A helical proline, followed directly by an arginine, was the most distinctive residue of the site on the target, a protein-tyrosine-phosphatase from Blastococcus. Around it, helices and loops presented a mix of charged side chains and small nonpolar ones.

Target sequence: MSTYPQQTTAKVLFVCTGNICRSAAAERLLRAWTADGDLRVEARSAGTQARPGRPMHPRTERALARHGVRADGFASRRLSDADVDWADLVLTMTGEHRDEVAGISPRGLQKVFTVMEAAALAQTLGQDWSPDSAHRRGAELAQALGEARARYARSRGPQFDVPDPIEGSSRVHAEAVDQIVTALELVFPLLEDRTPLSDETVRMPRIPPVPRPS

Starting design, a 93-residue minibinder: SEEKKKYKKKFKDDIEVLEDLLPMKYRLALESIKKGKLTPIEKKYLIDETKFIKKLLKKREKESKKLNDEEIKEIIKSVKEEIKELLDLVYSQ

This is the structural model for those sequences.
Amino acid sequence: MSTYPQQTTAKVLFVCTGNICRSAAAERLLRAWTADGDLRVEARSAGTQARPGRPMHPRTERALARHGVRADGFASRRLSDADVDWADLVLTMTGEHRDEVAGISPRGLQKVFTVMEAAALAQTLGQDWSPDSAHRRGAELAQALGEARARYARSRGPQFDVPDPIEGSSRVHAEAVDQIVTALELVFPLLEDRTPLSDETVRMPRIPPVPRPS
Amino acid sequence: SEEKKKYKKKFKDDIEVLEDLLPMKYRLALESIKKGKLTPIEKKYLIDETKFIKKLLKKREKESKKLNDEEIKEIIKSVKEEIKELLDLVYSQ
């Protein structure tokens, strides 16, 4: 533990349907990655159709464990407008989830992105990412991603969805978790006041590039 | 009833949030036009986002008819006019 309180830079809400696979894994990944730093990202998750109180899906939990992250004590939650209000940044697994978030809370419209869209847009920020302060870092990132979305306009579509692994094999769950890991590796450093990831990390497959304006 | 009053307030607040989003998109359009024409990418973005706001408004309008509240009707009318003005601006480019 540091000798000083960890400063919260962002409140991030992850959203999927059931809150037992994709968004559950994303929450635990971010919590684990922020646990030891001087700067903290607060992560929550919820599901648009979740039954509250359910544990993470066992195949998702196994996939998460391969990344060194534990699911102990996880319990699913139903998405509410209070969750959207709490968040600086809302990261959904599909475009349909984005629409559902905005339908529940229109305030979310300016801060909601699919996780893969956010990762693709994050790659466009580069040297222009110059946040003012740690405590507003999440809100500043949401604004920058919104401006990038407006400039690059092709970040919507099924290629930015993380498919639902619920009916799939352990391999399908692992692939969904790996996609989420790859996307969050591009977003999380921006919340920690870091330079966007290097060319090595940009070469990772499965994040559709945002085309440059004509 | 008190539940009905709380429900009306939520609808009014939601509609007002939708209205507040439109001036930002209008400003974006005007700034881009000032620099030249809207690019096809900017045009698509503005159309898609404004139509999505229109869709959300339509859902709220349908749900609000039970409330029969004149203030809500007036706000919805105002937002519809703003949406039309923004789309007219974008399509004129």
């Amino acid at each position: 533990m540091s000798t000083y309180p960890q400063q919260t830079t962002a409140k991030v809400l992850f959203v999927c349907t059931g809150n037992i696979c994709r968004s559950a894994a994303a929450e635990r990944l971010l919590r684990a990655w922020t646990a030891d730093g001087d700067l903290r990202v607060e992560a929550r998750s919820a599901g648009t159709q979740a039954r509250p109180g359910r544990p993470m899906h066992p195949r998702t939990e196994r996939a998460l464990a391969r990344h060194g992250v534990r699911a102990d004590g996880f319990a699913s939650r139903r998405l509410s407008d209070a969750d959207v209000d709490w968040a600086d940044l809302v990261l959904t697994m599909t475009g349909e989830h984005r629409d559902e978030v905005a339908g529940i809370s229109p305030r979310g419209l300016q801060k909601v992105f699919t996780v893969m869209e956010a990762a693709a847009l994050a790659q466009t920020l580069g040297q222009d990412w110059s946040p003012d302060s740690a405590h507003r870092r999440g809100a500043e990132l949401a604004q920058a991603l919104g401006e990038a979305r407006a400039r690059y306009a092709r970040s919507r579509g099924p290629q930015f969805d993380v498919p639902d692994p619920i009916e799939g094999s352990s391999r399908v769950h692992a692939e969904a978790v790996d996609q989420i890991v790859t996307a969050l590796e591009l977003v999380f450093p921006l919340l920690e006041d870091r330079t966007p990831l290097s060319d090595e990390t940009v070469r990772m497959p499965r994040i559709p590039p945002v085309p440059r304006p004509s | 009833s008190e539940e009905k009053k709380k429900y009306k307030k939520k609808f009014k607040d939601d509609i007002e949030v939708l209205e507040d989003l439109l001036p930002m998109k209008y400003r974006l359009a005007l700034e881009s036009i000032k620099k030249g024409k809207l690019t096809p990418i900017e045009k698509k973005y503005l159309i898609d986002e404004t139509k999505f706001i229109k869709k959300l408004l339509k859902k709220r309008e349908k749900e609000s008819k039970k409330l029969n509240d004149e203030e809500i009707k007036e706000i919805i009318k105002s937002v519809k006019e703003e949406i039309k003005e923004l789309l007219d601006l974008v399509y004129s480019q």

All structures and binding changes here were computed by a predictive model, not measured. Every substitution was made in the binder, and each mutant was built on and compared with the incumbent, the best design up to that point.

When Leu21Phe and Tyr45Phe were introduced into the starting design, predicted binding held steady. One put an aromatic ring on helix 1, and the other removed a hydroxyl from helix 2. Neither design could be placed reliably on the target, so there were no contacts to compare, and the start remained the incumbent.

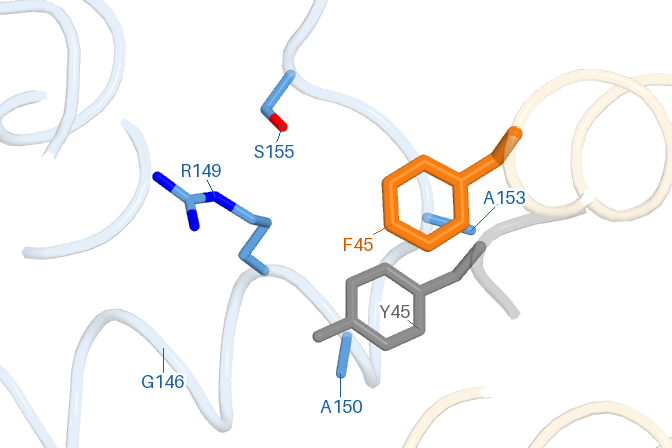
Tyr45Phe is shown near target Arg149, Ala150 and Ala153, with the old side chain gray, the new one orange and the target's residues blue. Dashes in these pictures mark polar contacts in a single prediction; only those that persist from model to model count as bonds in the text.

Asp14Glu with Tyr45Phe weakened predicted binding. The acid on helix 1 kept its charge and grew by one methylene. With the binder's placement still uncertain, the decline had no structural explanation, and the pair was dropped.

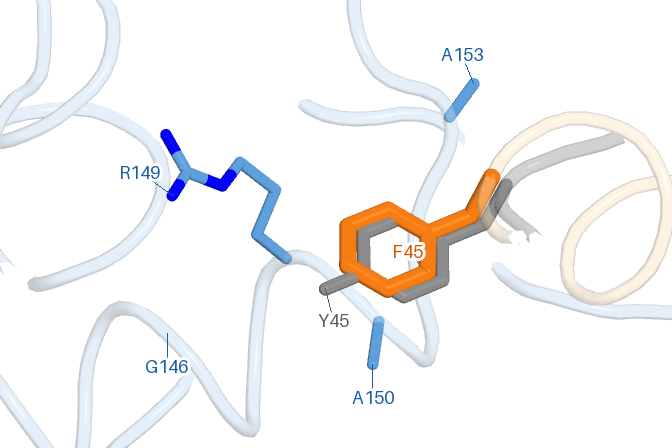
Tyr45Phe is shown with target Gly146, Arg149, Ala150 and Ala153.

Per the model, binding after Ile41Glu and Tyr45Phe moved neither up nor down. Trading a branched hydrocarbon for an acid, one turn from the phenylalanine on helix 2, left the docking unresolved. The incumbent stayed.

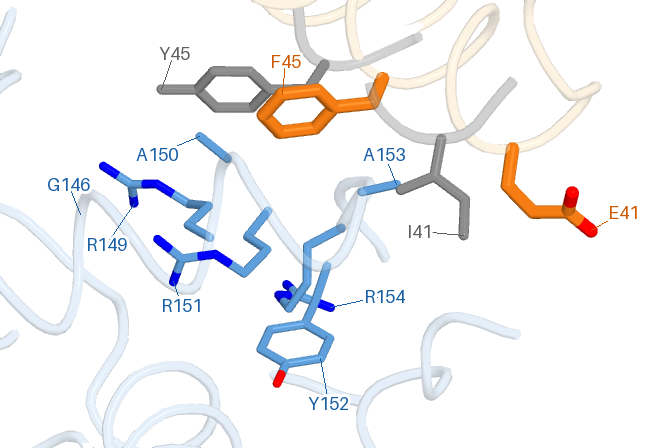
Tyr45Phe and Ile41Glu are shown beside target Gly146 and the stretch from Arg149 to Arg154.

The mutant carrying Leu21Pro and Glu42Asp was predicted to bind less strongly and was set aside. Proline lacks a backbone amide hydrogen and may have disturbed helix 1, but the shorter acid on helix 2 could also have mattered. No dependable contacts were available to tell.

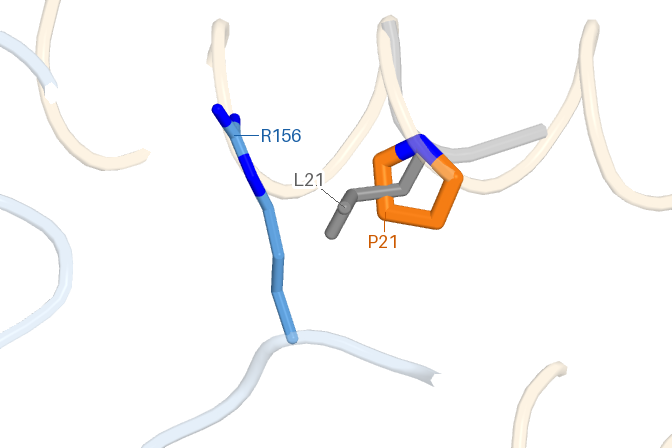
Leu21Pro is shown near target Arg156, with the old binder laid onto the new pose.

When Asp14Gly and Lys59Arg entered the incumbent, modelled binding declined. Glycine removed a charge and may have loosened helix 1, while arginine kept a positive charge on helix 2. The complex remained too uncertain to interpret, and neither was kept.

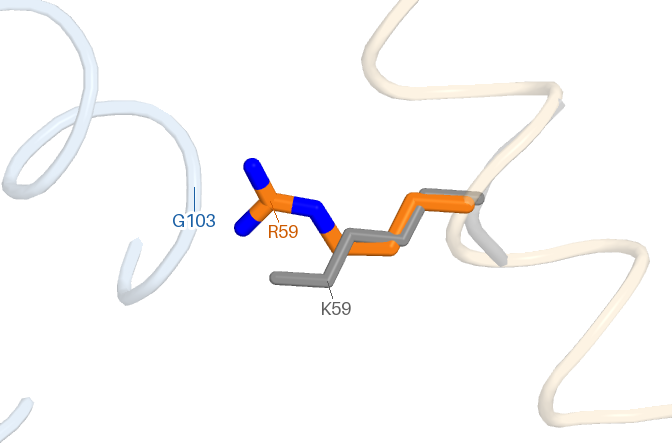
Lys59Arg is shown next to target Gly103.

Ile41Leu with Ile53Leu weakened computed binding and was discarded. Both helix 2 substitutions preserved size and hydrophobicity while moving the side chain's branch point. Shape may therefore have mattered, though no trustworthy pose showed how.

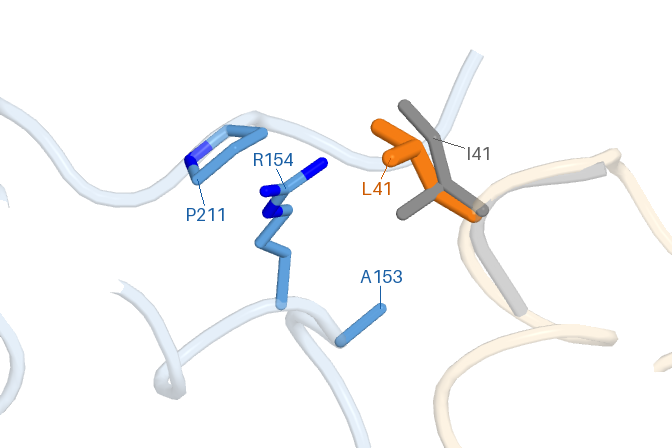
Ile41Leu is shown with target Ala153, Arg154 and Pro211, with the old binder laid onto the new pose.

Per the model, binding after Lys25Tyr and Tyr45Phe moved upward, and this mutant became the incumbent. The binder now had a well-defined placement. Its Phe45 on helix 2 lay against target Arg149, Ala150 and Ala153, while its Tyr25 on helix 1 only grazed Ala150. Small alanines leave room for a ring, and losing a lysine may have eased repulsion from the target's arginines. Tyr45Phe had brought no gain with other partners, which suggested that Lys25Tyr, or the combination, mattered.

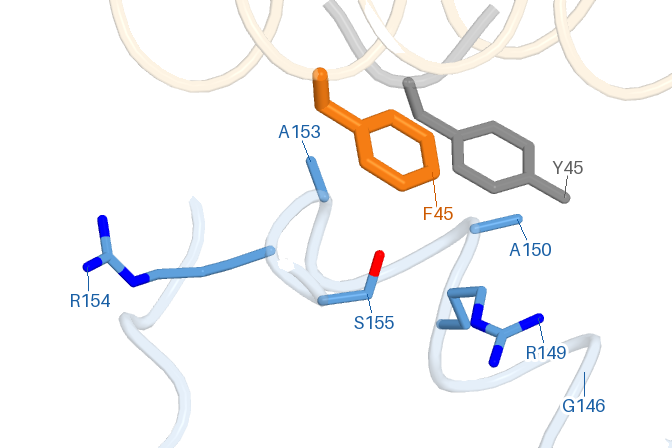
Tyr45Phe is shown among target Arg149, Ala150, Ala153 and Arg154.

The Lys10Arg and Asp14Pro mutant was expected to bind far less strongly and was rejected. On the incumbent's helix 1, Lys10 formed a salt bridge with target Asp81 and lay against the like-charged Arg107. Binder Asp14 rested on target Pro106 and held Arg107 by a salt bridge and a hydrogen bond to its backbone. Proline could supply neither polar interaction and might have bent the helix, plausibly explaining why the defined pose was lost, although the substitutions were not tested separately.

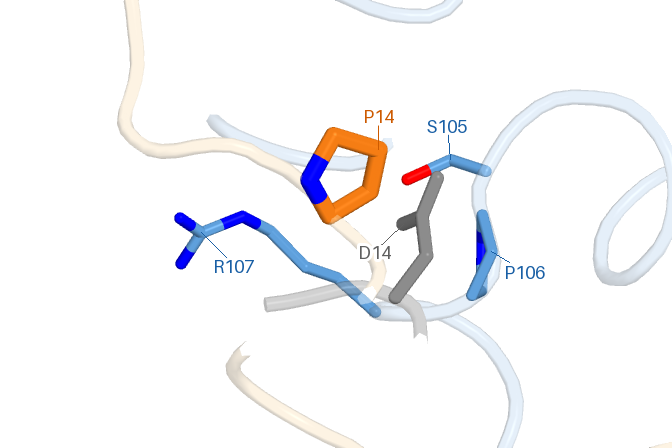
Asp14Pro is shown beside target Ser105, Pro106 and Arg107.

When Lys10Tyr and Leu28Tyr were introduced, predicted binding fell sharply, and the incumbent stood. A neutral tyrosine could not replace the lysine's salt bridge to target Asp81. Farther along helix 1, a bulky phenol replaced a leucine that had just brushed target Ala150. Either could have cost the mutant its reliable placement.

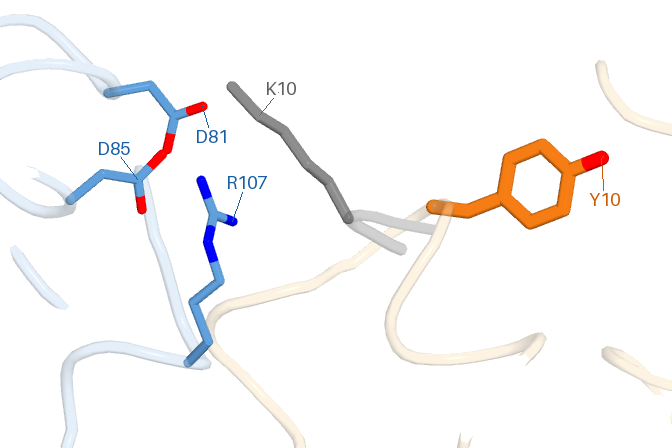
Lys10Tyr is shown with target Asp81, Asp85 and Arg107, with the mutant laid onto the earlier design's pose.

Glu49Leu with Arg60Lys greatly weakened modelled binding and was not kept. On helix 2, Glu49 had formed salt bridges with target Arg98 and Arg156, while binder Arg60 had hydrogen-bonded to the backbone of target Gly103 and leaned on Pro106. The mutant had no settled pose. Leaving the target arginines without their acidic partner was a likely cause, though lysine's shorter reach may have contributed.

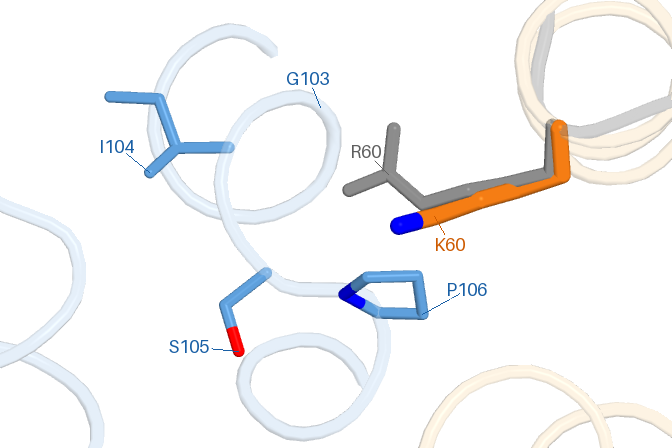
Arg60Lys is shown beside target residues Gly103 through Pro106.

Per the model, binding after Met24Leu and Leu28Ala moved strongly upward, and both helix 1 substitutions were carried forward. Leu24 kept the methionine's contact with target Ala150 and also reached Glu147. Binder Ala28 sat against Ala150, which the larger leucine had only skimmed, while binder Phe45 lost contact with that residue. Shorter side chains probably let the helices approach more closely, but the gain belonged to the pair.

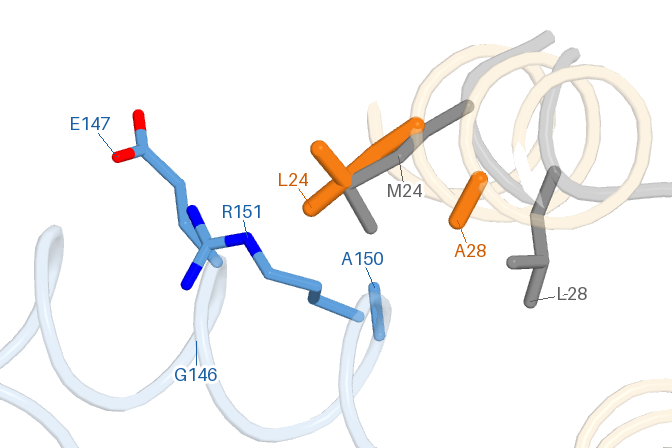
Met24Leu and Leu28Ala are shown with target Gly146, Glu147, Ala150 and Arg151.

The Val17Ala and Ala28Met mutant was predicted to bind about as strongly as the incumbent, which stayed. On helix 1, Ala17 still touched target Arg107 but traded valine's packing against Gln110 for a hydrogen bond from its own backbone. Binder Met28 reached target Ala153 as well as Ala150. Elsewhere, binder Leu18, Asp20 and Phe45 gained contacts, while Asp14 lost its hydrogen bond to target Arg107 and Leu24 left target Glu147. Gains and losses apparently cancelled.

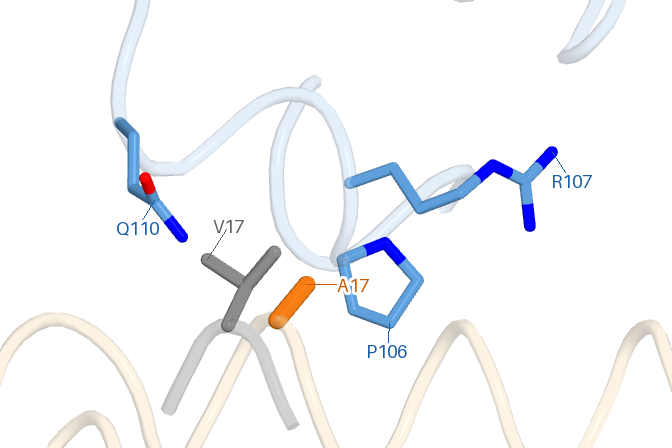
Val17Ala is shown near target Pro106, Arg107 and Gln110.

When Asp13Ala and Leu21Ala were made in helix 1, computed binding declined, and both were dropped. Position 13 lost a faint contact with target Arg107, and Ala21 still met target Gln110 but no longer reached Leu109. Binder Phe52 and Ile53 picked up contact with Leu109, yet Lys10 lost a salt bridge to target Asp85, and Asp14 its hydrogen bond to target Arg107. Removing the leucine-to-leucine packing may have shifted the interface.

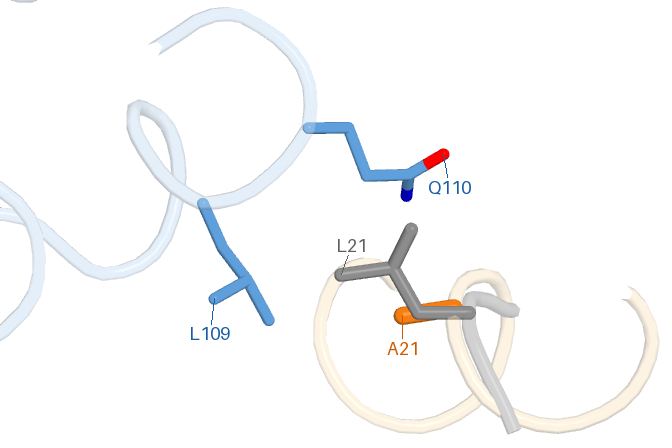
Leu21Ala is shown with target Leu109 and Gln110.

Asp20Gly with Lys37Gly improved predicted binding and gave a new incumbent. Neither position 20 in helix 1 nor position 37 in a loop touched the target consistently, before or after. Binder Leu18 gained contact with target Pro106, and binder Leu24 lost contact with target Ala150. These small shifts did not explain the gain.

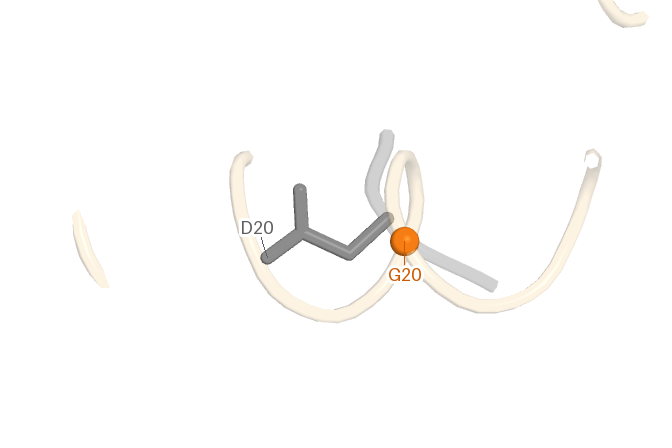
Asp20Gly is shown with no target residue close enough to be drawn.

Per the model, binding after Asp48Asn and Phe52Tyr moved steeply downward, and the incumbent stayed. On helix 2, Asp48 had lain against target Arg156, and Phe52 against target Asp99, Ala102 and Leu109. The mutant could not be docked with confidence. It may have suffered from losing a negative charge beside an arginine, from pushing a hydroxyl into a partly nonpolar patch, or from both.

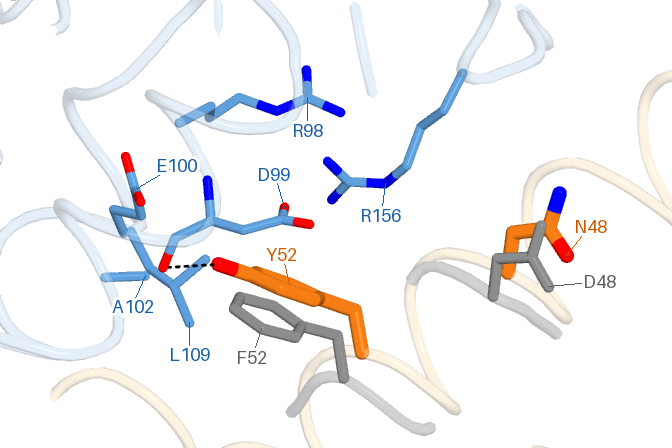
Phe52Tyr and Asp48Asn are shown with target Arg98, Asp99, Ala102, Leu109 and Arg156.

The Tyr25Arg and Ile41Val mutant was expected to bind much less strongly and was discarded. Binder Tyr25 had by now rested on target Ala150, and binder Ile41 on target Arg154, but no clear pose survived. Arginine restored the positive charge that position 25 had carried at the start, possibly repelling this arginine-rich region, while valine offered less surface for packing.

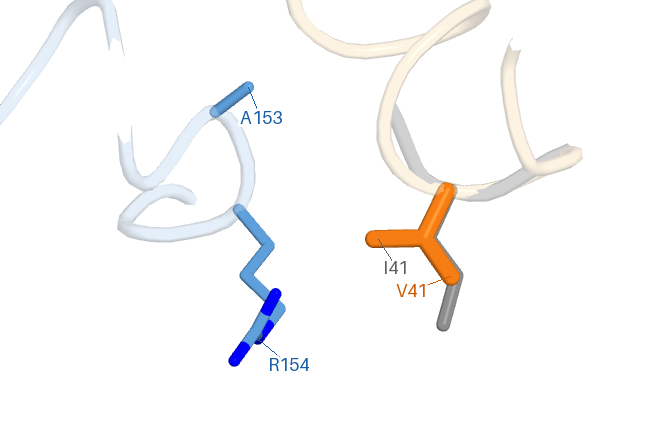
Ile41Val is shown near target Ala153 and Arg154, with the mutant laid onto the earlier design's pose.

When Leu18Tyr and Phe45Trp were introduced, modelled binding dropped heavily, and neither was retained. Leu18 had touched target Pro106, and Phe45 had nestled among target Arg149, Ala153, Arg154 and Arg156. Both replacements were larger and added a polar group, so crowding was a plausible reason why the placement became uncertain.

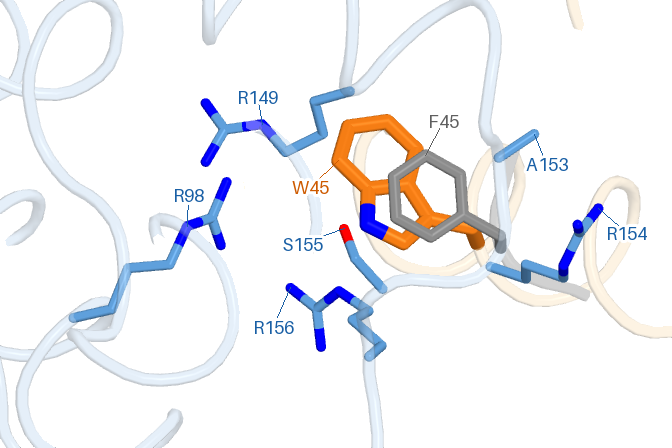
Phe45Trp is shown with target Arg149, Ala153, Arg154 and Arg156, with the mutant laid onto the earlier design's pose.

Pro23Lys with Leu46Phe improved computed binding, and both were kept. Leu46 on helix 2 had made no lasting contact, whereas phenylalanine reached target Ala153. Position 23 stayed off the interface, though replacing proline may have steadied helix 1. Binder Leu24 also regained target Ala150 as binder Leu18 left target Pro106. The share of each substitution was unknown.

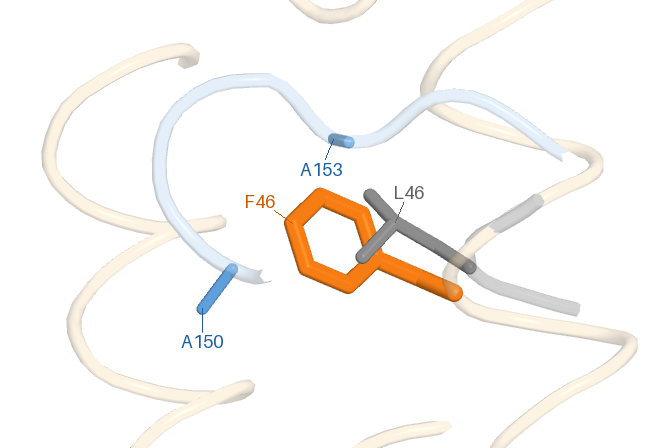
Leu46Phe is shown beside target Ala150 and Ala153.

That mutant was the best design overall, with a confidently modelled interface and far stronger predicted binding than the start. It carried Asp20Gly, Pro23Lys, Met24Leu, Lys25Tyr, Leu28Ala, Lys37Gly, Tyr45Phe and Leu46Phe.

Final sequence: SEEKKKYKKKFKDDIEVLEGLLKLYYRAALESIKKGGLTPIEKKFFIDETKFIKKLLKKREKESKKLNDEEIKEIIKSVKEEIKELLDLVYSQ

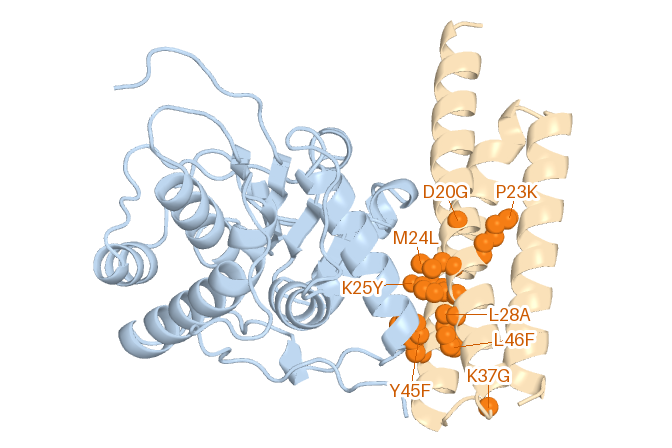
The whole final complex is shown with the target pale blue, the binder pale orange and the side chains that differ from the start as orange spheres.

The predictions favored a binder that covered the target's alanines with uncharged side chains from both helices. Binder Leu24, Tyr25 and Ala28 gathered around target Ala150, Phe45 and Phe46 covered target Ala153, and Ile41 lay on target Arg154. Binder Val17, Leu21, Phe52 and Leu56 extended the hydrophobic face across target Ala102, Leu109 and Gln110. Around that face the predictions favored complementary charges: acids at binder positions 14 and 49 for target Arg107 and Arg98, and lysine at 10 for target Asp81. The long basic side chains of binder Lys59 and Arg60 reached the backbone of target Gly103 and the ring of Pro106, respectively.

Because substitutions came in pairs, the things to avoid remained inferences. The predictions disfavored mutants that removed the charges at binder positions 10, 14, 48 or 49, put a positive charge at 25, added proline to helix 1, trimmed Leu21 to alanine, or replaced Phe45 or Phe52 with a larger, more polar ring.